# Swaps in a minibinder for an HPt domain-containing protein from Pyruvatibacter

Target sequence: MPPDGGSFHEEGMVMVSMTPDAEITLDEEDVQLDDELMAAIAAAEAAVESLAEDYPAQLSQDAGTLADAMTRLRSAAPYTEEHAAASVDAFGVLHDIKGQAGSFGFDIATRLAGPYCEALRGMRQVAPGMIDLLDEATSTLCDIAAAAEREEFGPRVDDLLRRLAECSAPAGK

Starting binder: MSKEEIKREIKFLEKKADKYARIISYYLSRGFASLSKKTLEDVELLAEVIEILQKAIKELKKKQ

Predicted starting complex, target first:
Amino acid sequence: MPPDGGSFHEEGMVMVSMTPDAEITLDEEDVQLDDELMAAIAAAEAAVESLAEDYPAQLSQDAGTLADAMTRLRSAAPYTEEHAAASVDAFGVLHDIKGQAGSFGFDIATRLAGPYCEALRGMRQVAPGMIDLLDEATSTLCDIAAAAEREEFGPRVDDLLRRLAECSAPAGK
Amino acid sequence: MSKEEIKREIKFLEKKADKYARIISYYLSRGFASLSKKTLEDVELLAEVIEILQKAIKELKKKQ
């Protein structure tokens, strides 16, 4: 699967003499750049690919940190400083995953972490049902980091997002 | 170069700079002490390229 950062083809856009500009103006692959800019971008894209090789390990570490926070959250009684601190820590990890996973080709992790991050924002007391969902989301993020096959997790993530929406709905509605 | 071509180039360069800046911000938020030498070198390269892109964007905007 191609990276989200786009791609380059050999062709030079300004050298296309067969077609009007209107037919080629909307594709970023048709941009013709100075050789030095092209070389700089190529070097940067190679660095991004190099960083992406390490990202599954980083995502796995983040998922482990989230699992540790969830262990603390489940063990701490509601309305204690320990419970609130664990909730804040879980939020922070989800926020980090939401912010960066897509940049490294893990859009499925962003799709899961984003809504869970928003659900937890400012929540210092987490109900048992939400803790159960967060545990499942955490386990799913661990599996995503280990597997690297994004499409395999689509239905599992969709289910977790639907259940989050039901859990977050106004009481009794 | 037409004004439309200049606008397309600026948009393309800004998109790349934004991508690289987001990646740098991620690693900065984790702290440099936890990063390998290879990771630091890659992040530094992205920062250098952002400067090159911003200079090019500034020059292109003068032509509009």

Nothing was measured in a lab, so every structure and outcome here is a computer prediction.

## Mutant 1: E5Q, K15R, K19R

On the binder's first helix, Glu5 and Lys15 had no stable target contacts, while Lys19 formed a salt bridge with target Glu45 and lay against Val48. The mutant ranked better than the start and became the current lead. In a shifted pose, Arg19 kept the bridge, leaned on target Ser103 and hydrogen-bonded to its backbone. Gln5 stayed free and Arg15 grazed target Glu28. Arginine's broad, donor-rich tip may have helped at position 19, though no swap was tested alone.

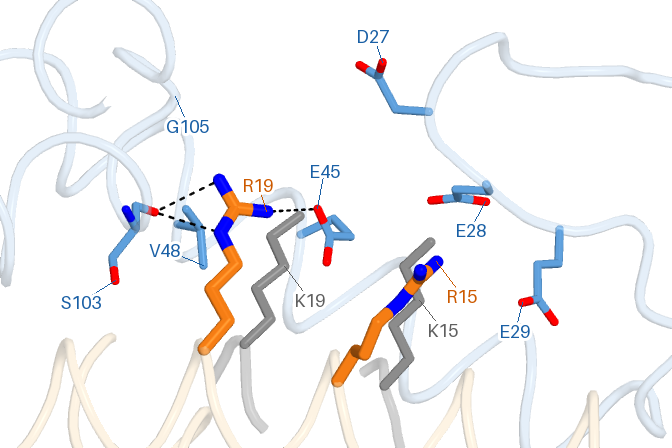
K19R and K15R near target Glu28, Glu45 and Ser103, with old side chains gray, new ones orange and target residues blue. Here and below, any dashes link polar atoms that lie close in one sampled model; the discussion ignores those that don't recur across predictions.

## Mutant 2: E9K, R15Y, Y20L

Along helix 1, Glu9 touched target Val31 and Leu33, and Arg15 brushed Glu28. Tyr20 covered target Ala44, Glu45 and Val48 and hydrogen-bonded to Glu45. Computed binding went down. Lys9 bonded to the target's Gln32 backbone and Tyr15 found Ile24, but Leu20 held only Ala44, and Arg19 lost its salt bridge. Weakening the hold on Glu45 probably outweighed the gains.

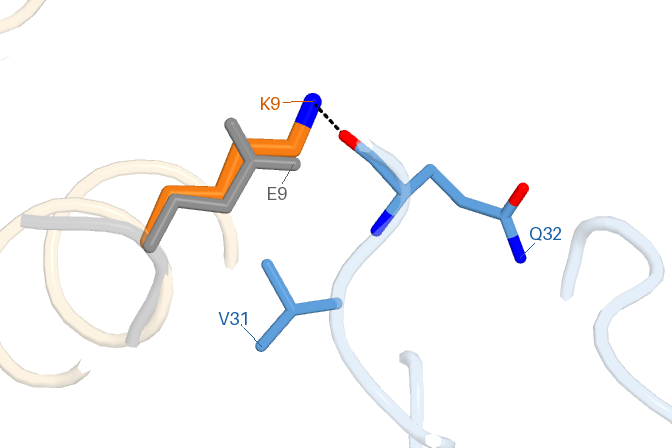
E9K beside target Val31 and Gln32, with the old binder laid onto the new pose.

## Mutant 3: R8K, K37P, A56R

Arg8 on helix 1 skimmed target Asp30 and Val31. On helix 2, Lys37 was free and Ala56 rested on target Leu37. The ranking hardly moved, and the lead stood. The pose shifted, Lys8 paired with target Asp30, Pro37 stayed free and Arg56 kept Leu37. A salt bridge at the exposed rim may be worth little.

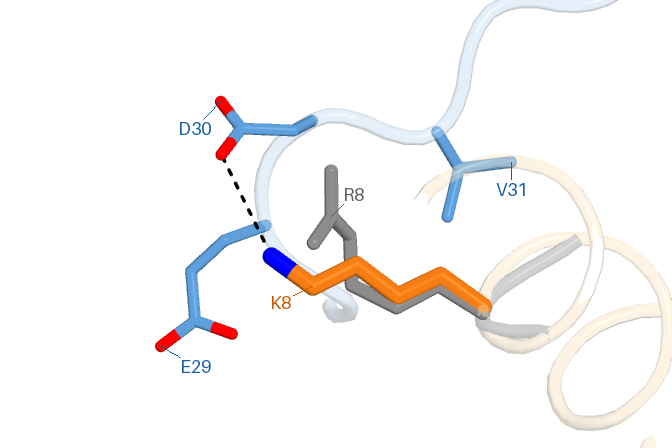
R8K near target Asp30 and Val31, with the old binder overlaid on the new pose.

## Mutant 4: L13E, R19F, L46N

Leu13 on helix 1 nestled against target Leu33 and Leu37, Arg19 linked Glu45 and Ser103, and Leu46 on helix 2 met Ala44 and Val48. This was a far poorer predicted binder, with no reliable pose from which to read contacts. Putting polar groups on two hydrophobic patches while removing a salt bridge plausibly undid the fit.

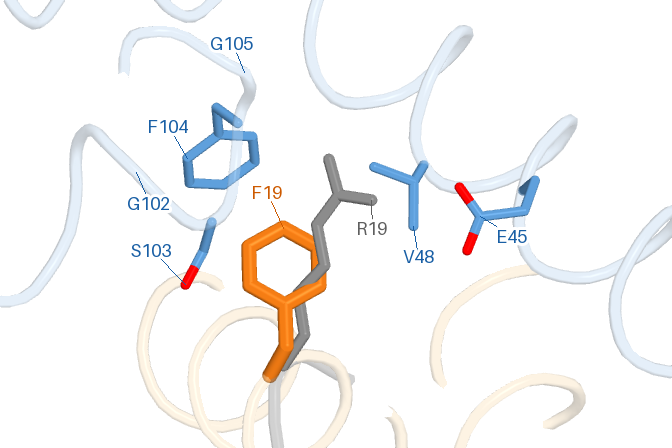
R19F near target Glu45 and Ser103, with the mutant placed on the earlier design's pose.

## Mutant 5: Y26F, K38E, D42N

Tyr26 on helix 1 contacted target Gln100 and Phe104. On helix 2, Lys38 grazed target Ser50, while Asp42 hydrogen-bonded to it and lay on Ala47 and Leu51. Predicted binding was essentially unchanged, so the swaps were dropped. Phe26 added target Tyr55 and Gln58, Glu38 bonded to Ser50, and Asn42 kept aspartate's contacts. Neither the hydroxyl at 26 nor the charge at 42 seemed essential.

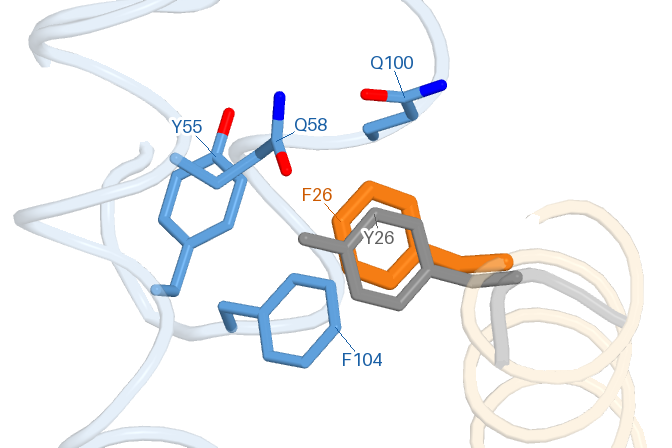
Y26F among target Tyr55, Gln58, Gln100 and Phe104.

## Mutant 6: R19V, K38S, D42M

Arg19 had held target Glu45 and Ser103, and Lys38 and Asp42 both sat by target Ser50. The mutant ranked lower than the current lead. Val19 and Ser38 made no lasting contact, while Met42 lay across target Ala47, Ser50 and Leu51 without the hydrogen bond. Valine, short and uncharged, could not replace arginine's links, which was the likeliest cost.

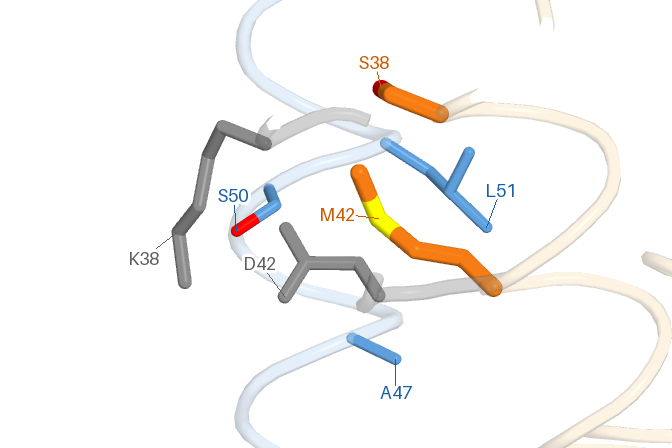
D42M and K38S by target Ala47, Ser50 and Leu51.

## Mutant 7: E9N, R19Q, D42N

Glu9 had leaned on target Val31 and Leu33, Arg19 had paired with Glu45, and Asp42 had bonded to Ser50. Predicted binding was reduced. Asn9 bonded to the target's Gln32 backbone and Asn42 preserved the old contacts, but Gln19 only brushed Glu45, Val48 and Ser103. Polarity without positive charge appeared insufficient at 19.

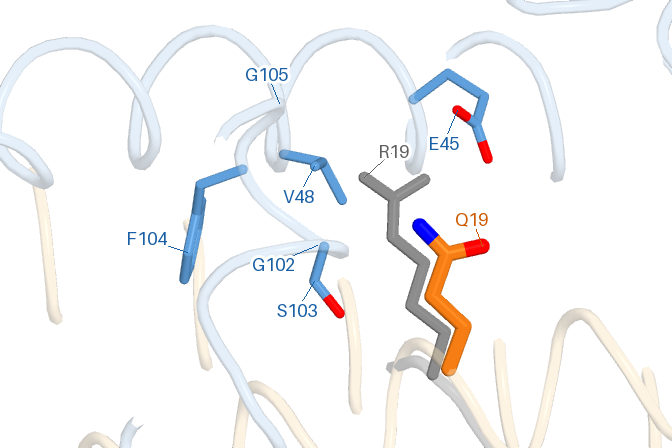
R19Q facing target Glu45, Val48 and Ser103.

## Mutant 8: R19K, R22L, D42K

Arg19 spanned target Glu45 and Ser103, Arg22 a turn further along skimmed Gly99 and Ser103, and Asp42 engaged Ala47, Ser50 and Leu51. The combination ranked worse. Lys42 kept those partners and Leu22 still grazed target Ser103, while Lys19 retained only the salt bridge. As in mutant 1, arginine seemed to offer more than charge, although the other swaps could have contributed.

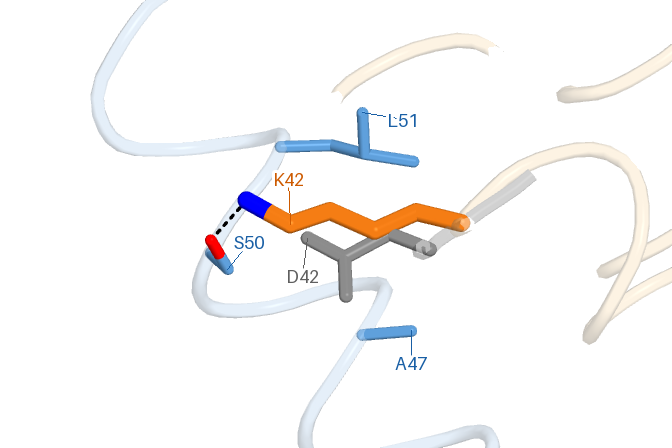
D42K against target Ala47, Ser50 and Leu51.

## Mutant 9: S36P, D42N, E48A

Ser36 in the binder's loop and Glu48 on helix 2 had no regular target partners, and Asp42 bonded to target Ser50. Computed binding stayed about level, and the lead was retained. Pro36 and Ala48 remained off the interface and Asn42 again mimicked aspartate, which probably explained the tie.

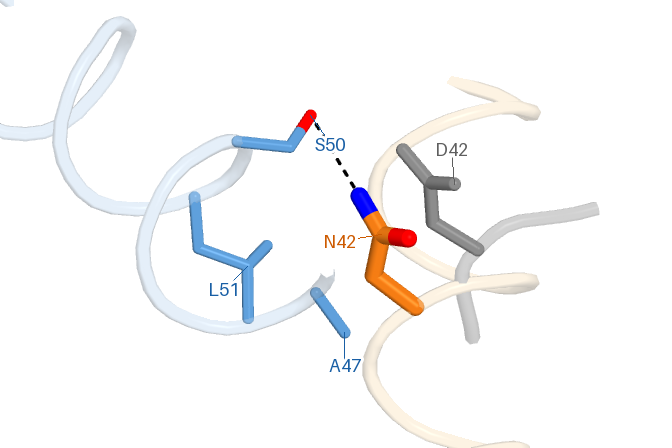
D42N next to target Ala47, Ser50 and Leu51.

## Mutant 10: K11Y, T39L, L46W

Lys11 on helix 1 was free. On helix 2, Thr39 touched target Leu51, and Leu46 fitted against Ala44 and Val48. Computed binding fell sharply. Tyr11 found no partner, Leu39 scarcely reached target Leu51, and Trp46 lay on Val48 and Leu51. The pose moved, and binder Glu9 and Phe12 both lost target Leu33. Tryptophan may have been too bulky for leucine's place.

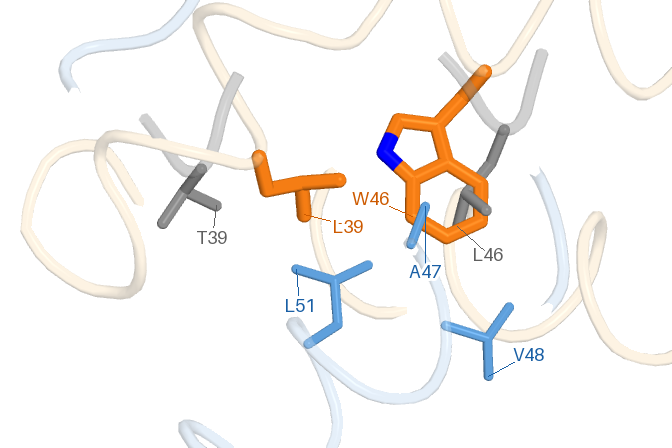
L46W and T39L near target Val48 and Leu51, with the old binder overlaid on the new pose.

## Mutant 11: E9N, L46M, V49I

Glu9 contacted target Val31 and Leu33, Leu46 met Ala44 and Val48, and Val49 on helix 2 covered Ala40 and Ala44. The result was a poorer predicted binder. Asn9 added a bond to the target's Gln32 backbone, Ile49 kept valine's partners, and Met46 traded Ala44 for Ala47. Leucine's shape may have suited this surface better, but the contacts gave no clear explanation.

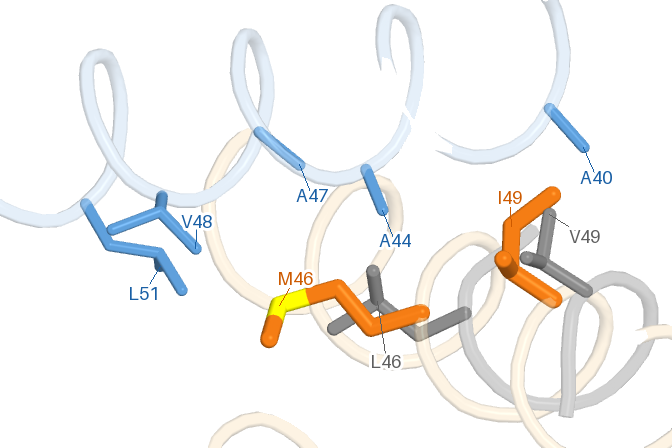
L46M and V49I along target Ala40, Ala44, Ala47 and Val48.

## Mutant 12: F12L, D42N, L46A

Phe12 on helix 1 lay over target Glu28, Val31 and Leu33, Asp42 bonded to Ser50, and Leu46 sat on Ala44 and Val48. The mutant ranked far lower. Asn42 held its contacts, but Leu12 disengaged and Ala46 hardly reached target Val48. The pose shifted and Arg19 lost its salt bridge. Alanine likely left a gap in the hydrophobic center of the interface.

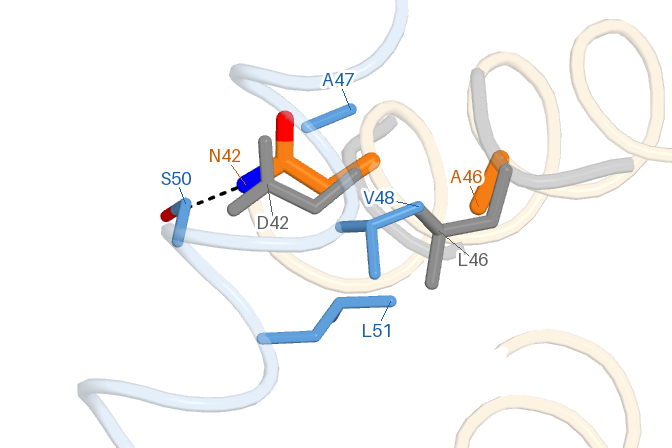
D42N and L46A near target Val48, Ser50 and Leu51, with the old binder laid onto the new pose.

## Mutant 13: R19L, I23A, L46R

Arg19 paired with target Glu45. Ile23 on helix 1 fitted against target Val48, Ser103 and Phe104, and Leu46 shared Val48. Predicted binding was greatly reduced, and no trustworthy pose emerged. A lost ion pair, a smaller hydrophobic side chain and a charge on a nonpolar surface could each have done harm.

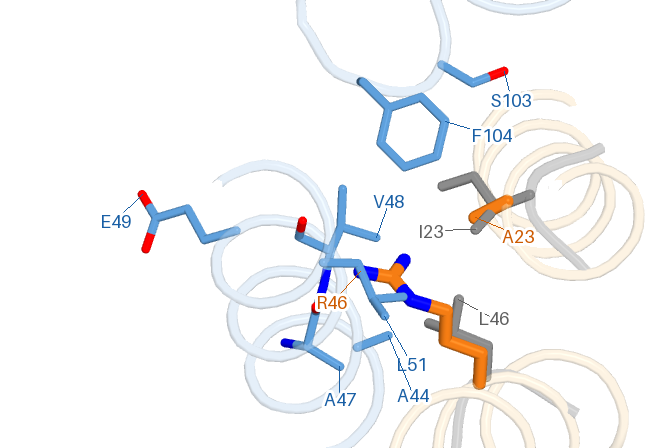
L46R and I23A near target Ala44, Val48 and Phe104, with the mutant placed on the earlier design's pose.

## Mutant 14: F12R, R15I, K16R

On helix 1, Phe12 covered target Glu28, Val31 and Leu33, Arg15 grazed Glu28, and Lys16 formed a salt bridge with Glu45. The mutant ranked about even with the current lead and was not kept. In a shifted pose, Arg12 and Ile15 had no stable partners, while Arg16 kept the bridge and added target Ile41. Phe12 thus looked dispensable, unless Arg16 compensated, which pointed further toward L46A in mutant 12.

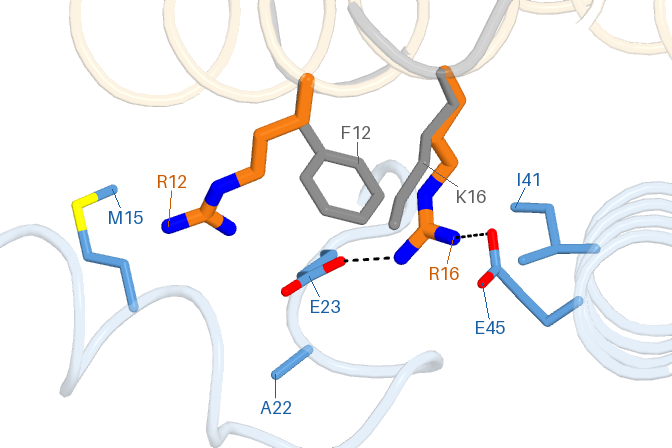
F12R and K16R with target Ile41 and Glu45, the old binder overlaid on the new pose.

## Mutant 15: K11R, K16A, Y20F

Lys11 was free, while Lys16 and Tyr20 both held target Glu45, by a salt bridge and a hydrogen bond respectively. Computed binding dropped. Arg11 and Ala16 made no lasting contact, and Phe20 kept tyrosine's packing but lacked its hydroxyl. Removing two polar links to Glu45 was the probable cause.

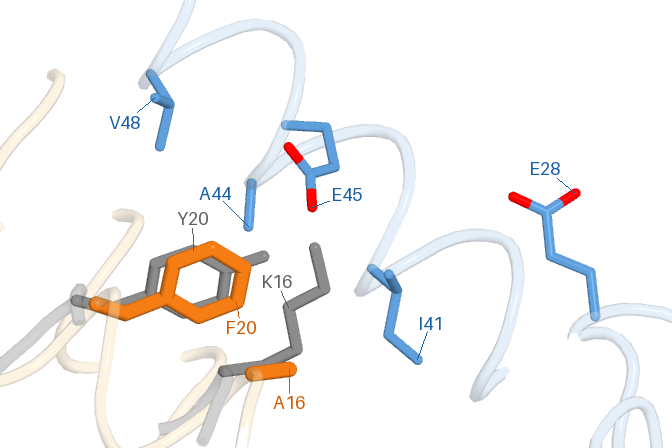
Y20F and K16A around target Ala44, Glu45 and Val48.

## Mutant 16: R8H, R15Y, Y26K

Arg8 and Arg15 lightly touched the target between Glu28 and Val31, and Tyr26 rested on target Gln100 and Phe104. This mutant ranked worse. His8 settled on target Asp30 and Val31, Tyr15 was free, and Lys26 touched Gly99 and Gln100. As the pose shifted, binder Arg19 and Ile23 lost target Ser103. Since phenylalanine had been tolerated, position 26 seemed to prefer a ring.

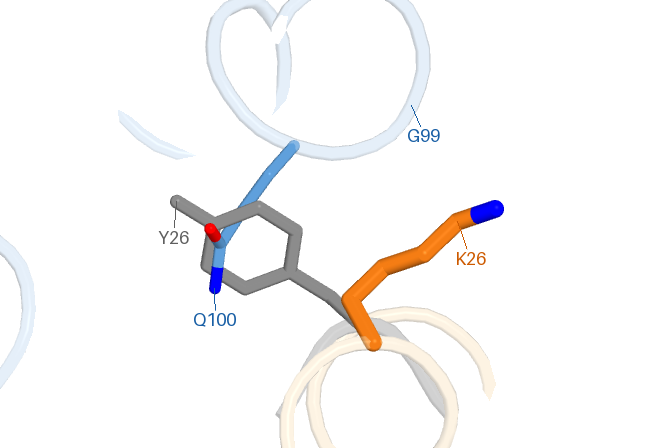
Y26K by target Gly99 and Gln100, with the old binder laid onto the new pose.

## Mutant 17: R8N, Y27W, D42M

Arg8 skimmed target Asp30 and Val31, Tyr27 on helix 1 met Leu51 and Phe104, and Asp42 bonded to Ser50. Predicted binding improved, and this mutant became the current lead. Asn8 was free, Met42 covered target Ala47, Ser50 and Leu51, and Trp27 extended tyrosine's contacts to Asp54, Tyr55 and Gln58. In the shifted pose, Tyr26 gained a hydrogen bond to target Asp62, while Arg19 lost its bond to Ser103. The larger ring plausibly filled this site better, though its effect was not isolated.

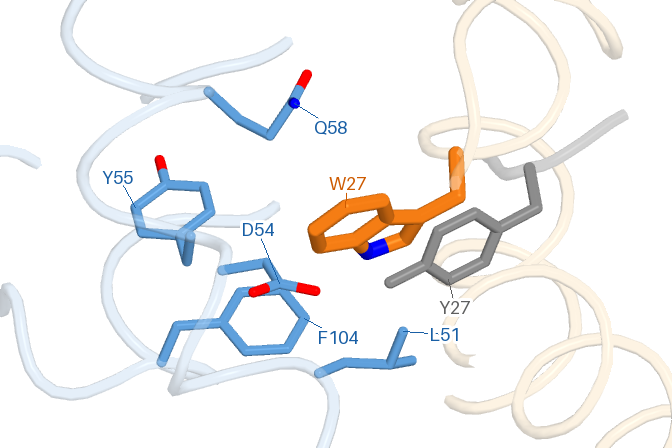
Y27W among target Leu51, Asp54, Tyr55, Gln58 and Phe104.

## Mutant 18: W27Y, R30K, A56R

Trp27 stretched from target Leu51 to Gln58 and Phe104. Arg30, late in helix 1, hydrogen-bonded to target Gln58 and paired with Asp62, and Ala56 touched Leu37. The mutant ranked far below the current lead. The pose moved, Tyr27 kept only target Leu51, Lys30 kept only the salt bridge, and Arg56 stayed on Leu37. With A56R tolerated in mutant 3, the losses at 27 and 30 were the likelier cause.

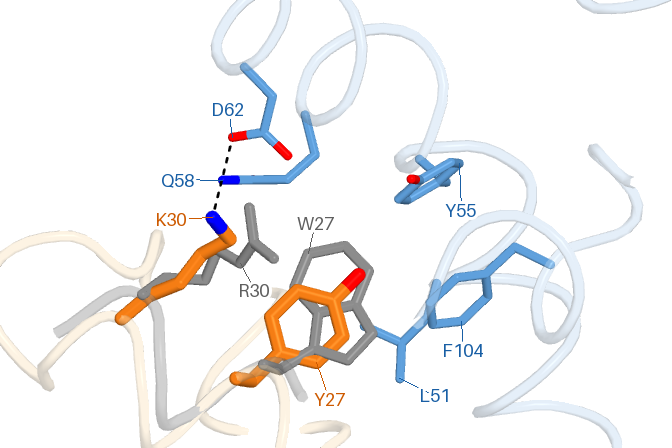
W27Y and R30K near target Leu51, Gln58 and Asp62, with the old binder overlaid on the new pose.

## The final design

Mutant 17 was the best overall. It carried E5Q, R8N, K15R, K19R, Y27W and D42M and ranked far above the start, with a confidently predicted interface.

Final binder: MSKEQIKNEIKFLERKADRYARIISYWLSRGFASLSKKTLEMVELLAEVIEILQKAIKELKKKQ

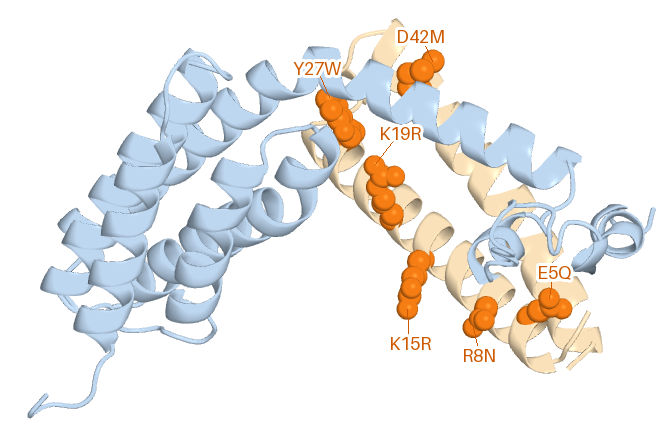
The final complex, with the target pale blue, the binder pale orange and side chains that differ from the start as orange spheres.

## What the predictions favored for this target

Because swaps came in groups, these preferences were inferences. The predictions favored hydrophobic side chains along the target helix from Ala40 to Leu51, notably binder Ile23, Leu46 and Val49. Every mutant that replaced Leu46 ranked lower, whether the newcomer was small, bulky, polar or charged. Position 42 was more forgiving, accepting aspartate, asparagine or methionine.

Target Glu45 was best served by a positive residue at binder position 16, arginine at 19 and tyrosine at 20. Near target Tyr55, Gln58 and Asp62, the predictions favored an aromatic ring at 26, tryptophan at 27 and arginine at 30.

Added contacts with the target's Asp30 to Gln32 stretch brought no evident benefit. The changes to avoid were those that removed Glu45's partners, shrank the ring at 27, or put charge or gaps into the hydrophobic center.